# Nanobody designs against DNA gyrase subunit A

Target sequence, from gammaproteobacterial DNA gyrase subunit A: MHWLKVYELPMASRTARGKPIINLLPLEKEEVINAILPVSEFNDEQFVFMVTSSGTCKKTSLTNFARPRKGGIIAIELRDGDKLVGVEITSGEHDIMLFSANGKSIRFKESDVRAVGRTAIGVRGIKLTDDEVVSLIVAEQDSPILTATEKGYGKRTALDEYRSQARGGSGVISIKTSDRNGKVVGAIQVTDEDEMMLISNKGTLVRARAVDVSIIGRNTQGVTLINIAKGEKLVSVAKIAETEEEDAEGEEQASEE

Starting nanobody: QVQLVESGGGLVQAGGSLRLSCAASGFTSSINGMAWFRRAPGKEREFVAAILLIGGITYYADSVKGRFTISRDHAKNTVSLQMNSLRPEDTAVYYCAAFAASRGNFIKPNGMNYWGQGTRVTVSA

Here is the predicted structure of the unmutated complex.
């Protein structure tokens, strides 16, 4: 068993510029950073929502993290073989979606997860057999879900095809997995304006536009997102920061493939 | 033209630390990430660490995981490599590189579009 801790990064601007993050935190040897979440203020209306690879979910009021100690405070205890897969700051008002490596998904109301203290045990978000959660999505927008697989397949699927259901069930198919497309490596919620990076275990990186990915149903294997070499696998799909924050700069774009 | 200038190299005892910096100038809108490579005497350049445009996602060679940390200052287009627990086998010329194409490979030297001139790091026993 092991614990994951929460640390507060100095929000005093200027102090973190150019300094390595490891110099700002009193990390124990062998500690690594799993996630960095910006917090503008602590309040009782927001939560830290966590999900593990076994499909366990935990939600804790954001105010429970307002007074971190220098050595950190425990956010979650993980059983042997389990790992933290997703962490999000949530309002409590949106649906939670979990996606598994074998192509299953579940969508349930965040209110189906009662807020608990930092030391409490979580609840089952999705029932899994020989499977693991790979993605957490807080469905804050009515926009499609992009799913990508190890052998370079993927698709977008309209959000309304994912019906809300009771927490802790077996879920529904999000994508058919097979030897052809491999297991799911990730799922993200995207708009037509979003771009993403597809990253392989051999260092291949492709920047692609979400709008170019076909919108098709849940019970499909997907289409080719990227041709990958024999023996190579996708390991990650990540949404690139929106260009709207920088579009006033008039940046010149390279040709996209 | 993108120009990459490394700094911070030097001599350090085994177990010590160094921080390398890479300043980028002449930036184009198409930079997708930056990386550090190194070349030890008698060897080819090898990947050390990379940081990608997409929110600071990082990758490390197995030989440096847990000891090296790559970070980026977005305001200055500066990338740093914090090297802790240095070993004699970390002795090399360290090169900053940048990846600009929409498709490529950030682990291989031929996947980089721009290179710095390198800074020498020597780790004494």
């Amino acid at each position: 068993m092991h614990w994951l801790k929460v640390y507060e990064l100095p929000m005093a601007s200027r102090t973190a510029r150019g300094k390595p993050i490891i110099n700002l935190l009193p990390l124990e040897k062998e500690e690594v950073i799993n996630a960095i979440l910006p917090v503008s203020e602590f309040n009782d209306e927001q939560f830290v929502f966590m999900v593990t690879s076994s499909g366990t979910c935990k939600k804790t009021s954001l105010t429970n993290f307002a007074r971190p100690r220098k050595g950190g405070i425990i956010a979650i205890e993980l059983r042997d073989g389990d790992k933290l897969v997703g962490v999000e700051i949530t309002s409590g008002e949106h649906d939670i979606m979990l996606f598994s490596a074998n192509g299953k998904s579940i969508r349930f109301k965040e209110s189906d997860v009662r807020a608990v203290g930092r030391t409490a045990i979580g609840v089952r978000g999705i029932k899994l057999t020989d499977d693991e959660v790979v993605s957490l999505i807080v469905a804050e927008q009515d926009s499609p879900i992009l799913t990508a697989t190890e052998k370079g397949y993927g698709k977008r699927t309209a959000l309304d095809e994912y019906r809300s259901q009771a927490r802790g069930g077996s879920g529904v198919i999000s994508i058919k997995t097979s030897d052809r497309n491999g297991k799911v490596v990730g799922a993200i919620q995207v708009t037509d304006e979003d771009e993403m990076m597809l990253i392989s275990n051999k260092g291949t990186l492709v920047r692609a536009r979400a709008v170019d990915v076909s919108i098709i149903g849940r019970n499909t294997q997907g289409v080719t997102l990227i041709n990958i070499a024999k023996g190579e696998k996708l390991v990650s799909v990540a949404k690139i920061a929106e260009t709207e924050e920088e579009d006033a700069e008039g940046e010149e774009q390279a040709s996209e493939e | 033209q993108v120009q990459l200038v490394e700094s911070g190299g030097g001599l350090v005892q085994a177990g010590g630390s160094l921080r390398l910096s890479c300043a980028a100038s002449g930036f184009t809108s198409s930079i997708n990430g930056m990386a550090w490579f190194r070349r030890a005497p008698g060897k080819e350049r090898e990947f050390v660490a990379a940081i990608l445009l997409i929110g600071g996602i990082t990758y490390y060679a197995d030989s440096v995981k847990g000891r090296f940390t790559i970070s980026r200052d977005h305001a200055k287009n500066t990338v740093s490599l914090q090297m802790n627990s240095l070993r004699p086998e970390d002795t090399a010329v360290y090169y900053c590189a940048a990846f600009a194409a929409s498709r490529g490979n950030f682990i291989k030297p031929n996947g980089m579009n721009y290179w710095g001139q390198g800074t020498r790091v020597t780790v004494s026993a």

The site centres on the target strand from G203 to R207, which the binder's CDR3 pairs with through backbone hydrogen bonds. Beside it, target M197, I199, L205 and I240 form a hydrophobic patch, covered by side chains from all three CDRs.

Every structure and outcome here is computed, and none comes from measurement. Numbering runs sequentially along each chain and follows no antibody scheme. Each design is made from the best so far, called the parent sequence, and compared with it.

## CDR1 beside the patch

What N to L at position 32 produces is weaker predicted binding. In the parent sequence, N32 rests against target M197 and hydrogen-bonds to target R207. Leucine cannot make that bond, which may be the cost in this setting, although the design has no reliable pose to confirm it. N32 stays.

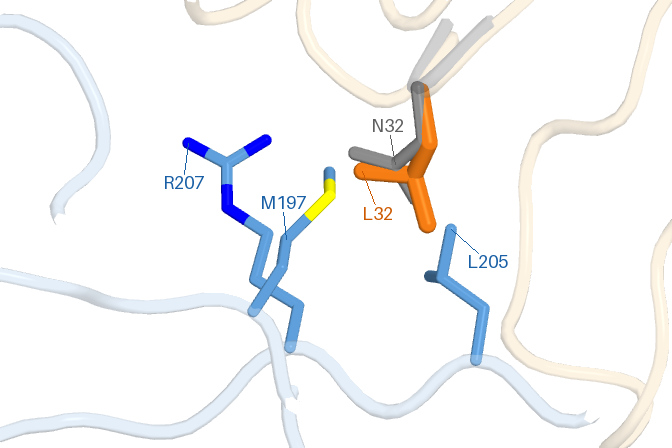
N to L at position 32, laid onto the parent's pose, with the old side chain gray, the new one orange and target M197, L205 and R207 blue. The close-ups each come from a single predicted structure, whose polar contacts are dashed; the text follows the consensus of the predictions, so the two can differ.

## The paired strand and its neighbours

The binder is altered by F to V at position 106, in CDR3, and its predicted grip is greatly tightened. Valine keeps the backbone hydrogen bond to target G203 and the packing against target G203 and L205, but gives up phenylalanine's contact with target I199.

The pose shifts: binder I57 now meets target I199, while binder Y59 leaves that residue to touch target G203 and hydrogen-bond to the backbone of target S200. The smaller side chain may give CDR2 room to settle. This design becomes the parent sequence.

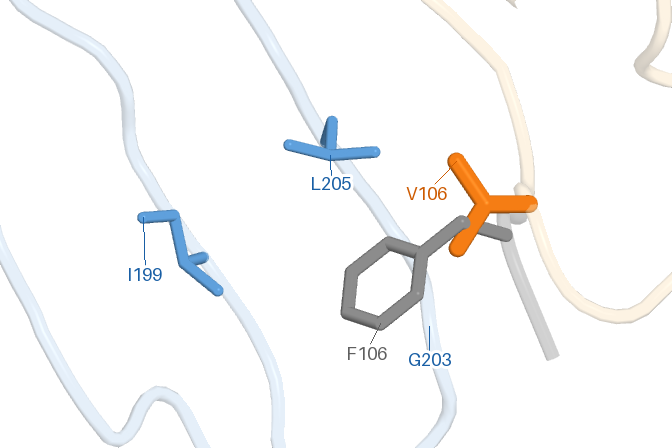
F to V at position 106, with target I199, G203 and L205.

Under S to V at position 102, predicted affinity goes down sharply. Binder S102 pairs backbone to backbone with target R207, whereas the valine design cannot be placed with confidence. A branched side chain may crowd this end of the pairing, and serine is retained.

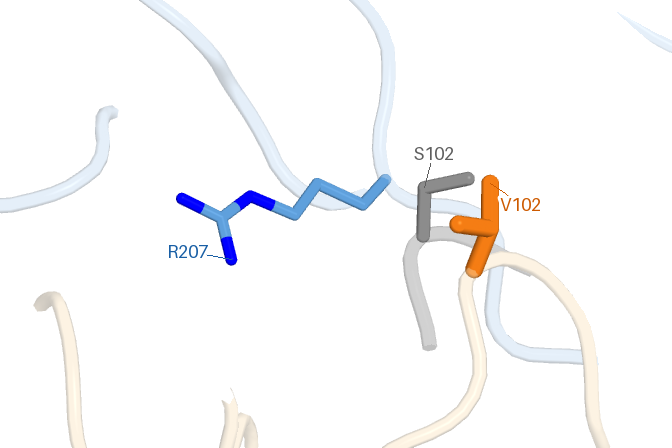
S to V at position 102, with target R207.

What L to I at position 52 produces is tighter modelled binding. Both side chains lie against target I199 and L205, while the pose shifts and binder I107 loses contact with target K202. These contacts do not explain the gain. I52 passes into the parent sequence.

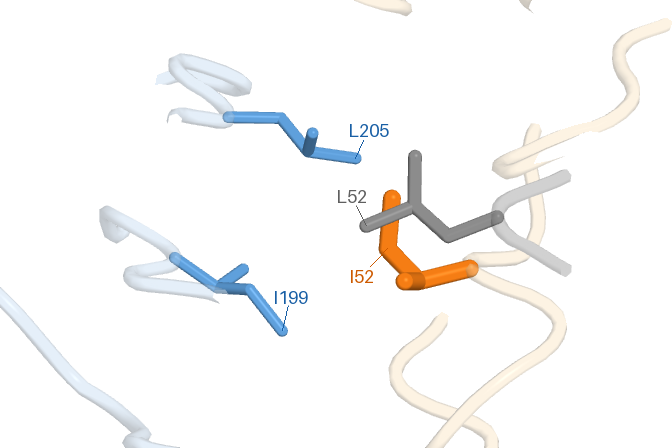
L to I at position 52, with target I199 and L205.

Two edits alter the binder together, S to G at position 102 and V to P at position 106. Its expected grip is much loosened, and no dependable pose emerges. The parent's residues make backbone hydrogen bonds with target R207 and G203, respectively. Glycine adds flexibility and proline lacks an amide hydrogen, so either could disturb the pairing. Their effects cannot be separated, and neither is kept.

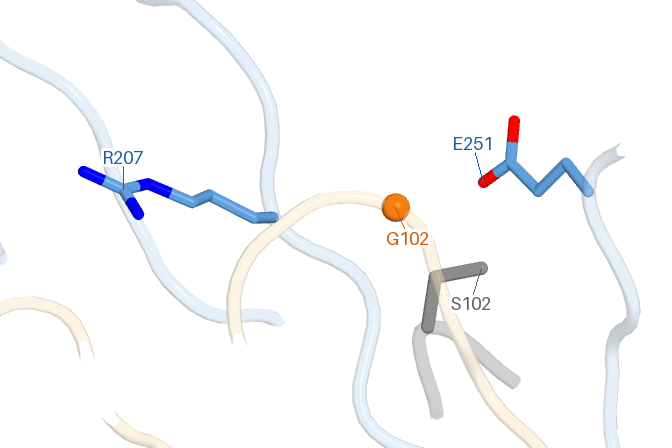
S to G at position 102, with target R207 and E251.

Under G to S at position 104, computed affinity falls steeply. Binder G104 sits in the middle of the pairing, its backbone bonded to that of target L205. With serine the binder's placement is uncertain; perhaps there is no room for a side chain, or the loop needs a backbone shape that glycine adopts more easily. G104 stays.

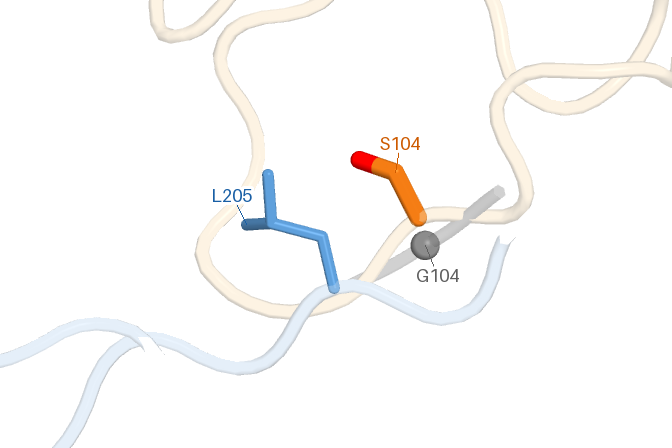
G to S at position 104, with target L205.

## CDR2 at the target's turn

What Y to I at position 59 produces is far weaker predicted binding. The tyrosine hydrogen-bonds to the backbone of target S200 and lies against target N201 and G203. In a shifted pose, isoleucine only grazes these residues, probably because it lacks both the reach and the hydroxyl. The edit is dropped.

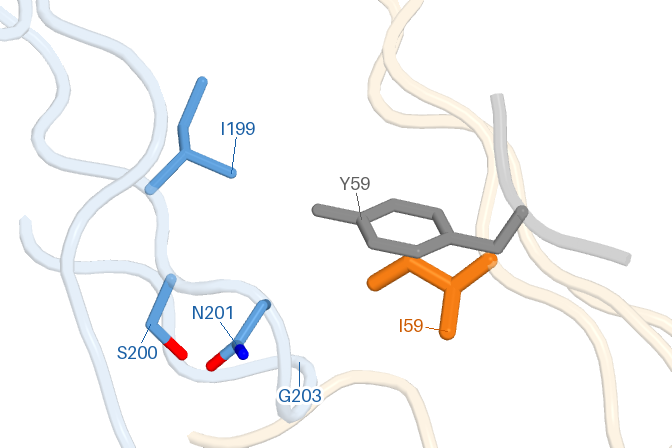
Y to I at position 59, with target I199, S200, N201 and G203.

The binder is altered by Y to W at position 59 together with G to E at position 104, and its modelled grip is greatly loosened. No convincing pose results. Tryptophan removes the hydroxyl suited to target S200, while glutamate brings bulk and charge to the pairing with target L205. Given the serine result, the edit at 104 might suffice, so tryptophan's own effect is unknown. The parent sequence stands.

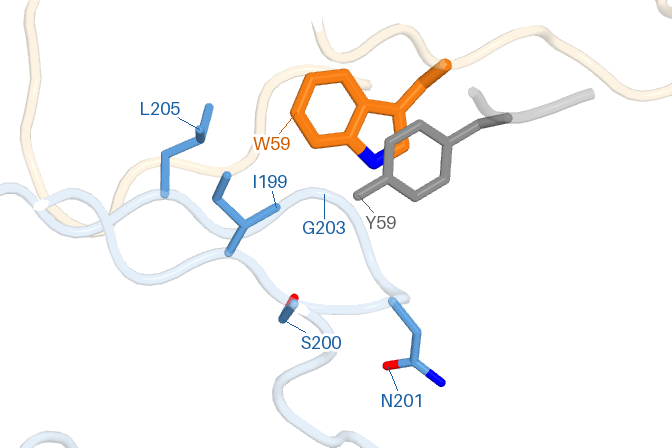
Y to W at position 59, with target I199, S200, N201, G203 and L205.

## Side chains around target L205

Under I to F at position 52, predicted affinity goes down a long way. Isoleucine fits against target I199 and L205, but the phenylalanine design has no trustworthy placement. Both are hydrophobic, so the ring's size or shape is the likelier problem. I52 remains.

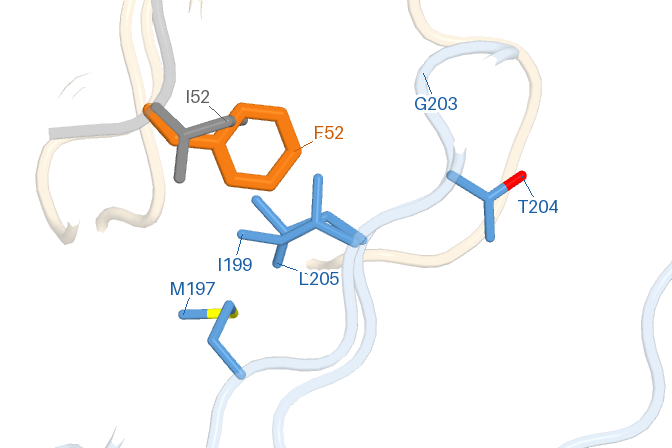
I to F at position 52, laid onto the parent's pose, with target M197, I199, G203, T204 and L205.

What F to I at position 99 produces is much weaker computed binding. Binder F99, in CDR3, covers target L205, and without it the pose is uncertain. Isoleucine may fall short of that leucine or support the loop less well. F99 is kept.

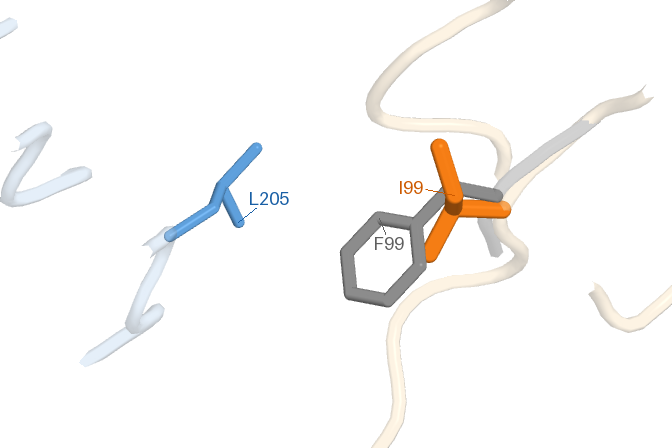
F to I at position 99, laid onto the parent's pose, with target L205.

The binder is altered by V to W at position 106. Its predicted grip is thereby severely loosened. Valine sits against target G203 and bonds to its backbone, while tryptophan yields no reliable pose. Together with the comparison to phenylalanine, this suggests that large rings crowd the position. V106 stays.

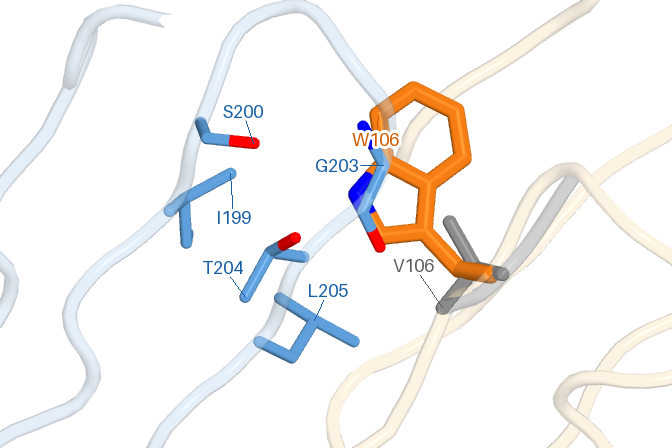
V to W at position 106, with target I199, S200, G203, T204 and L205.

## Around target M197, R207 and I240

Under N to L at position 32, now made alongside I52 and V106, predicted affinity goes up. In this parent sequence, N32 touches target M197 and L205 and has no hydrogen bond to target R207. Leucine contacts target M197 and I240. As the pose shifts, binder H74 reaches target A12 and L24, and binder I107 regains target K202.

The same edit lowers predicted affinity in the starting design. Here there is no hydrogen bond to sacrifice, which plausibly lets hydrophobic packing pay off. L32 is carried forward.

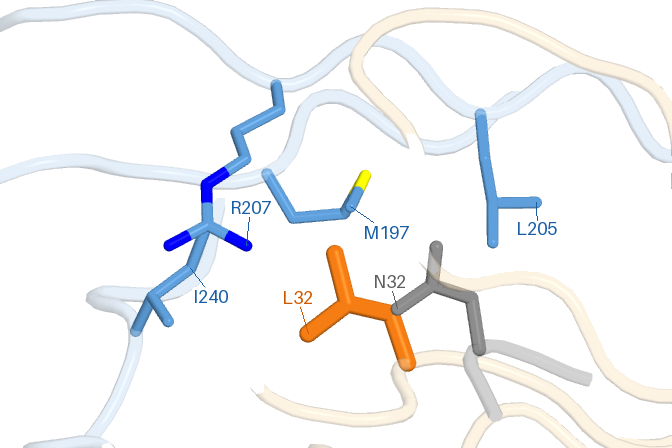
N to L at position 32, with target M197, L205, R207 and I240.

What A to D at position 101 produces is weaker expected binding. This CDR3 alanine only brushes target R207, and aspartate makes no lasting target contact despite the positive charge nearby. Framework residue S80 also loses its contact with target P20. An unpaired charge at the interface edge may be the penalty, and A101 is retained.

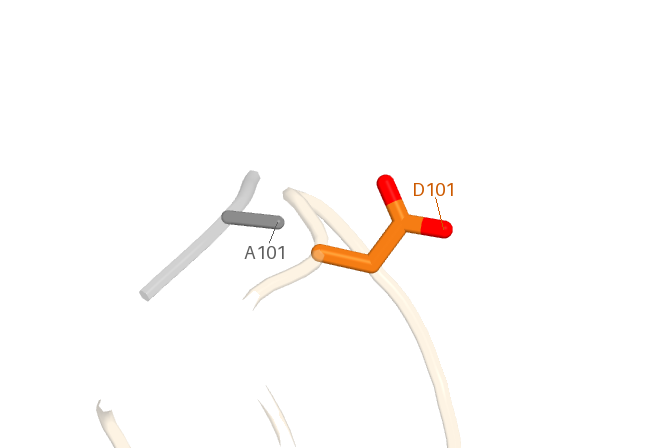
A to D at position 101, with no target residue near enough to draw.

The binder is altered in CDR2 by I to T at position 52 and I to Y at position 54, and its predicted grip is tightened. Threonine, branched like isoleucine, keeps the contacts with target I199 and L205. At 54, isoleucine touches target A238 and I240, whereas tyrosine spans target M197, I240 and A241.

Binder L32 gains target R207, and binder I57 gains target V235 and S236. In the framework, D73 releases target K19, and H74 releases target A12 and L24. Fuller coverage of the patch may outweigh those losses, but neither edit can be credited alone. Both are kept.

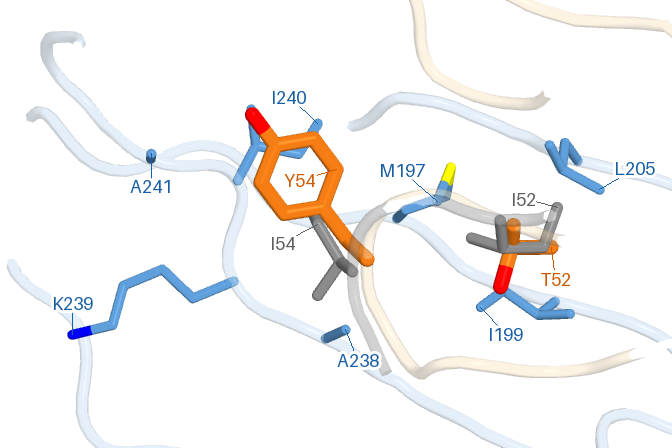
I to T at position 52 and I to Y at position 54, with target M197, I199, L205, A238, K239, I240 and A241.

## The interface as a whole

The best design carries L32, T52, Y54 and V106. Its interface is modelled with confidence, and it is predicted to bind far better than the start.

Final sequence: QVQLVESGGGLVQAGGSLRLSCAASGFTSSILGMAWFRRAPGKEREFVAAITLYGGITYYADSVKGRFTISRDHAKNTVSLQMNSLRPEDTAVYYCAAFAASRGNVIKPNGMNYWGQGTRVTVSA

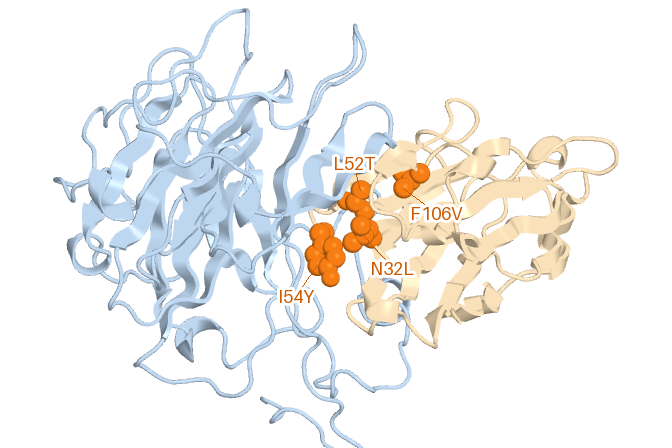
The final complex, with the target pale blue, the binder pale orange and side chains that differ from the start as orange spheres.

The predictions favor a binder whose residues 102, 104 and 106 pair through their backbones with target R207, L205 and G203, using serine, glycine and a compact valine, respectively. Binder R103 and N105 add hydrogen bonds to the target backbone, though neither is varied here.

Over the hydrophobic patch, they favor F99 and a modest branched side chain at 52, best as threonine combined with Y54, with the unvaried I57 alongside. Binder Y59 supplies the ring and hydroxyl for the target's turn. Leucine is preferred at 32 once I52 and V106 are in place, but not in the starting sequence.

They disfavor large rings at 52 and 106, isoleucine in place of the rings at 59 and 99, valine at 102, aspartate at 101, replacing G104, and the combination of G102 with P106.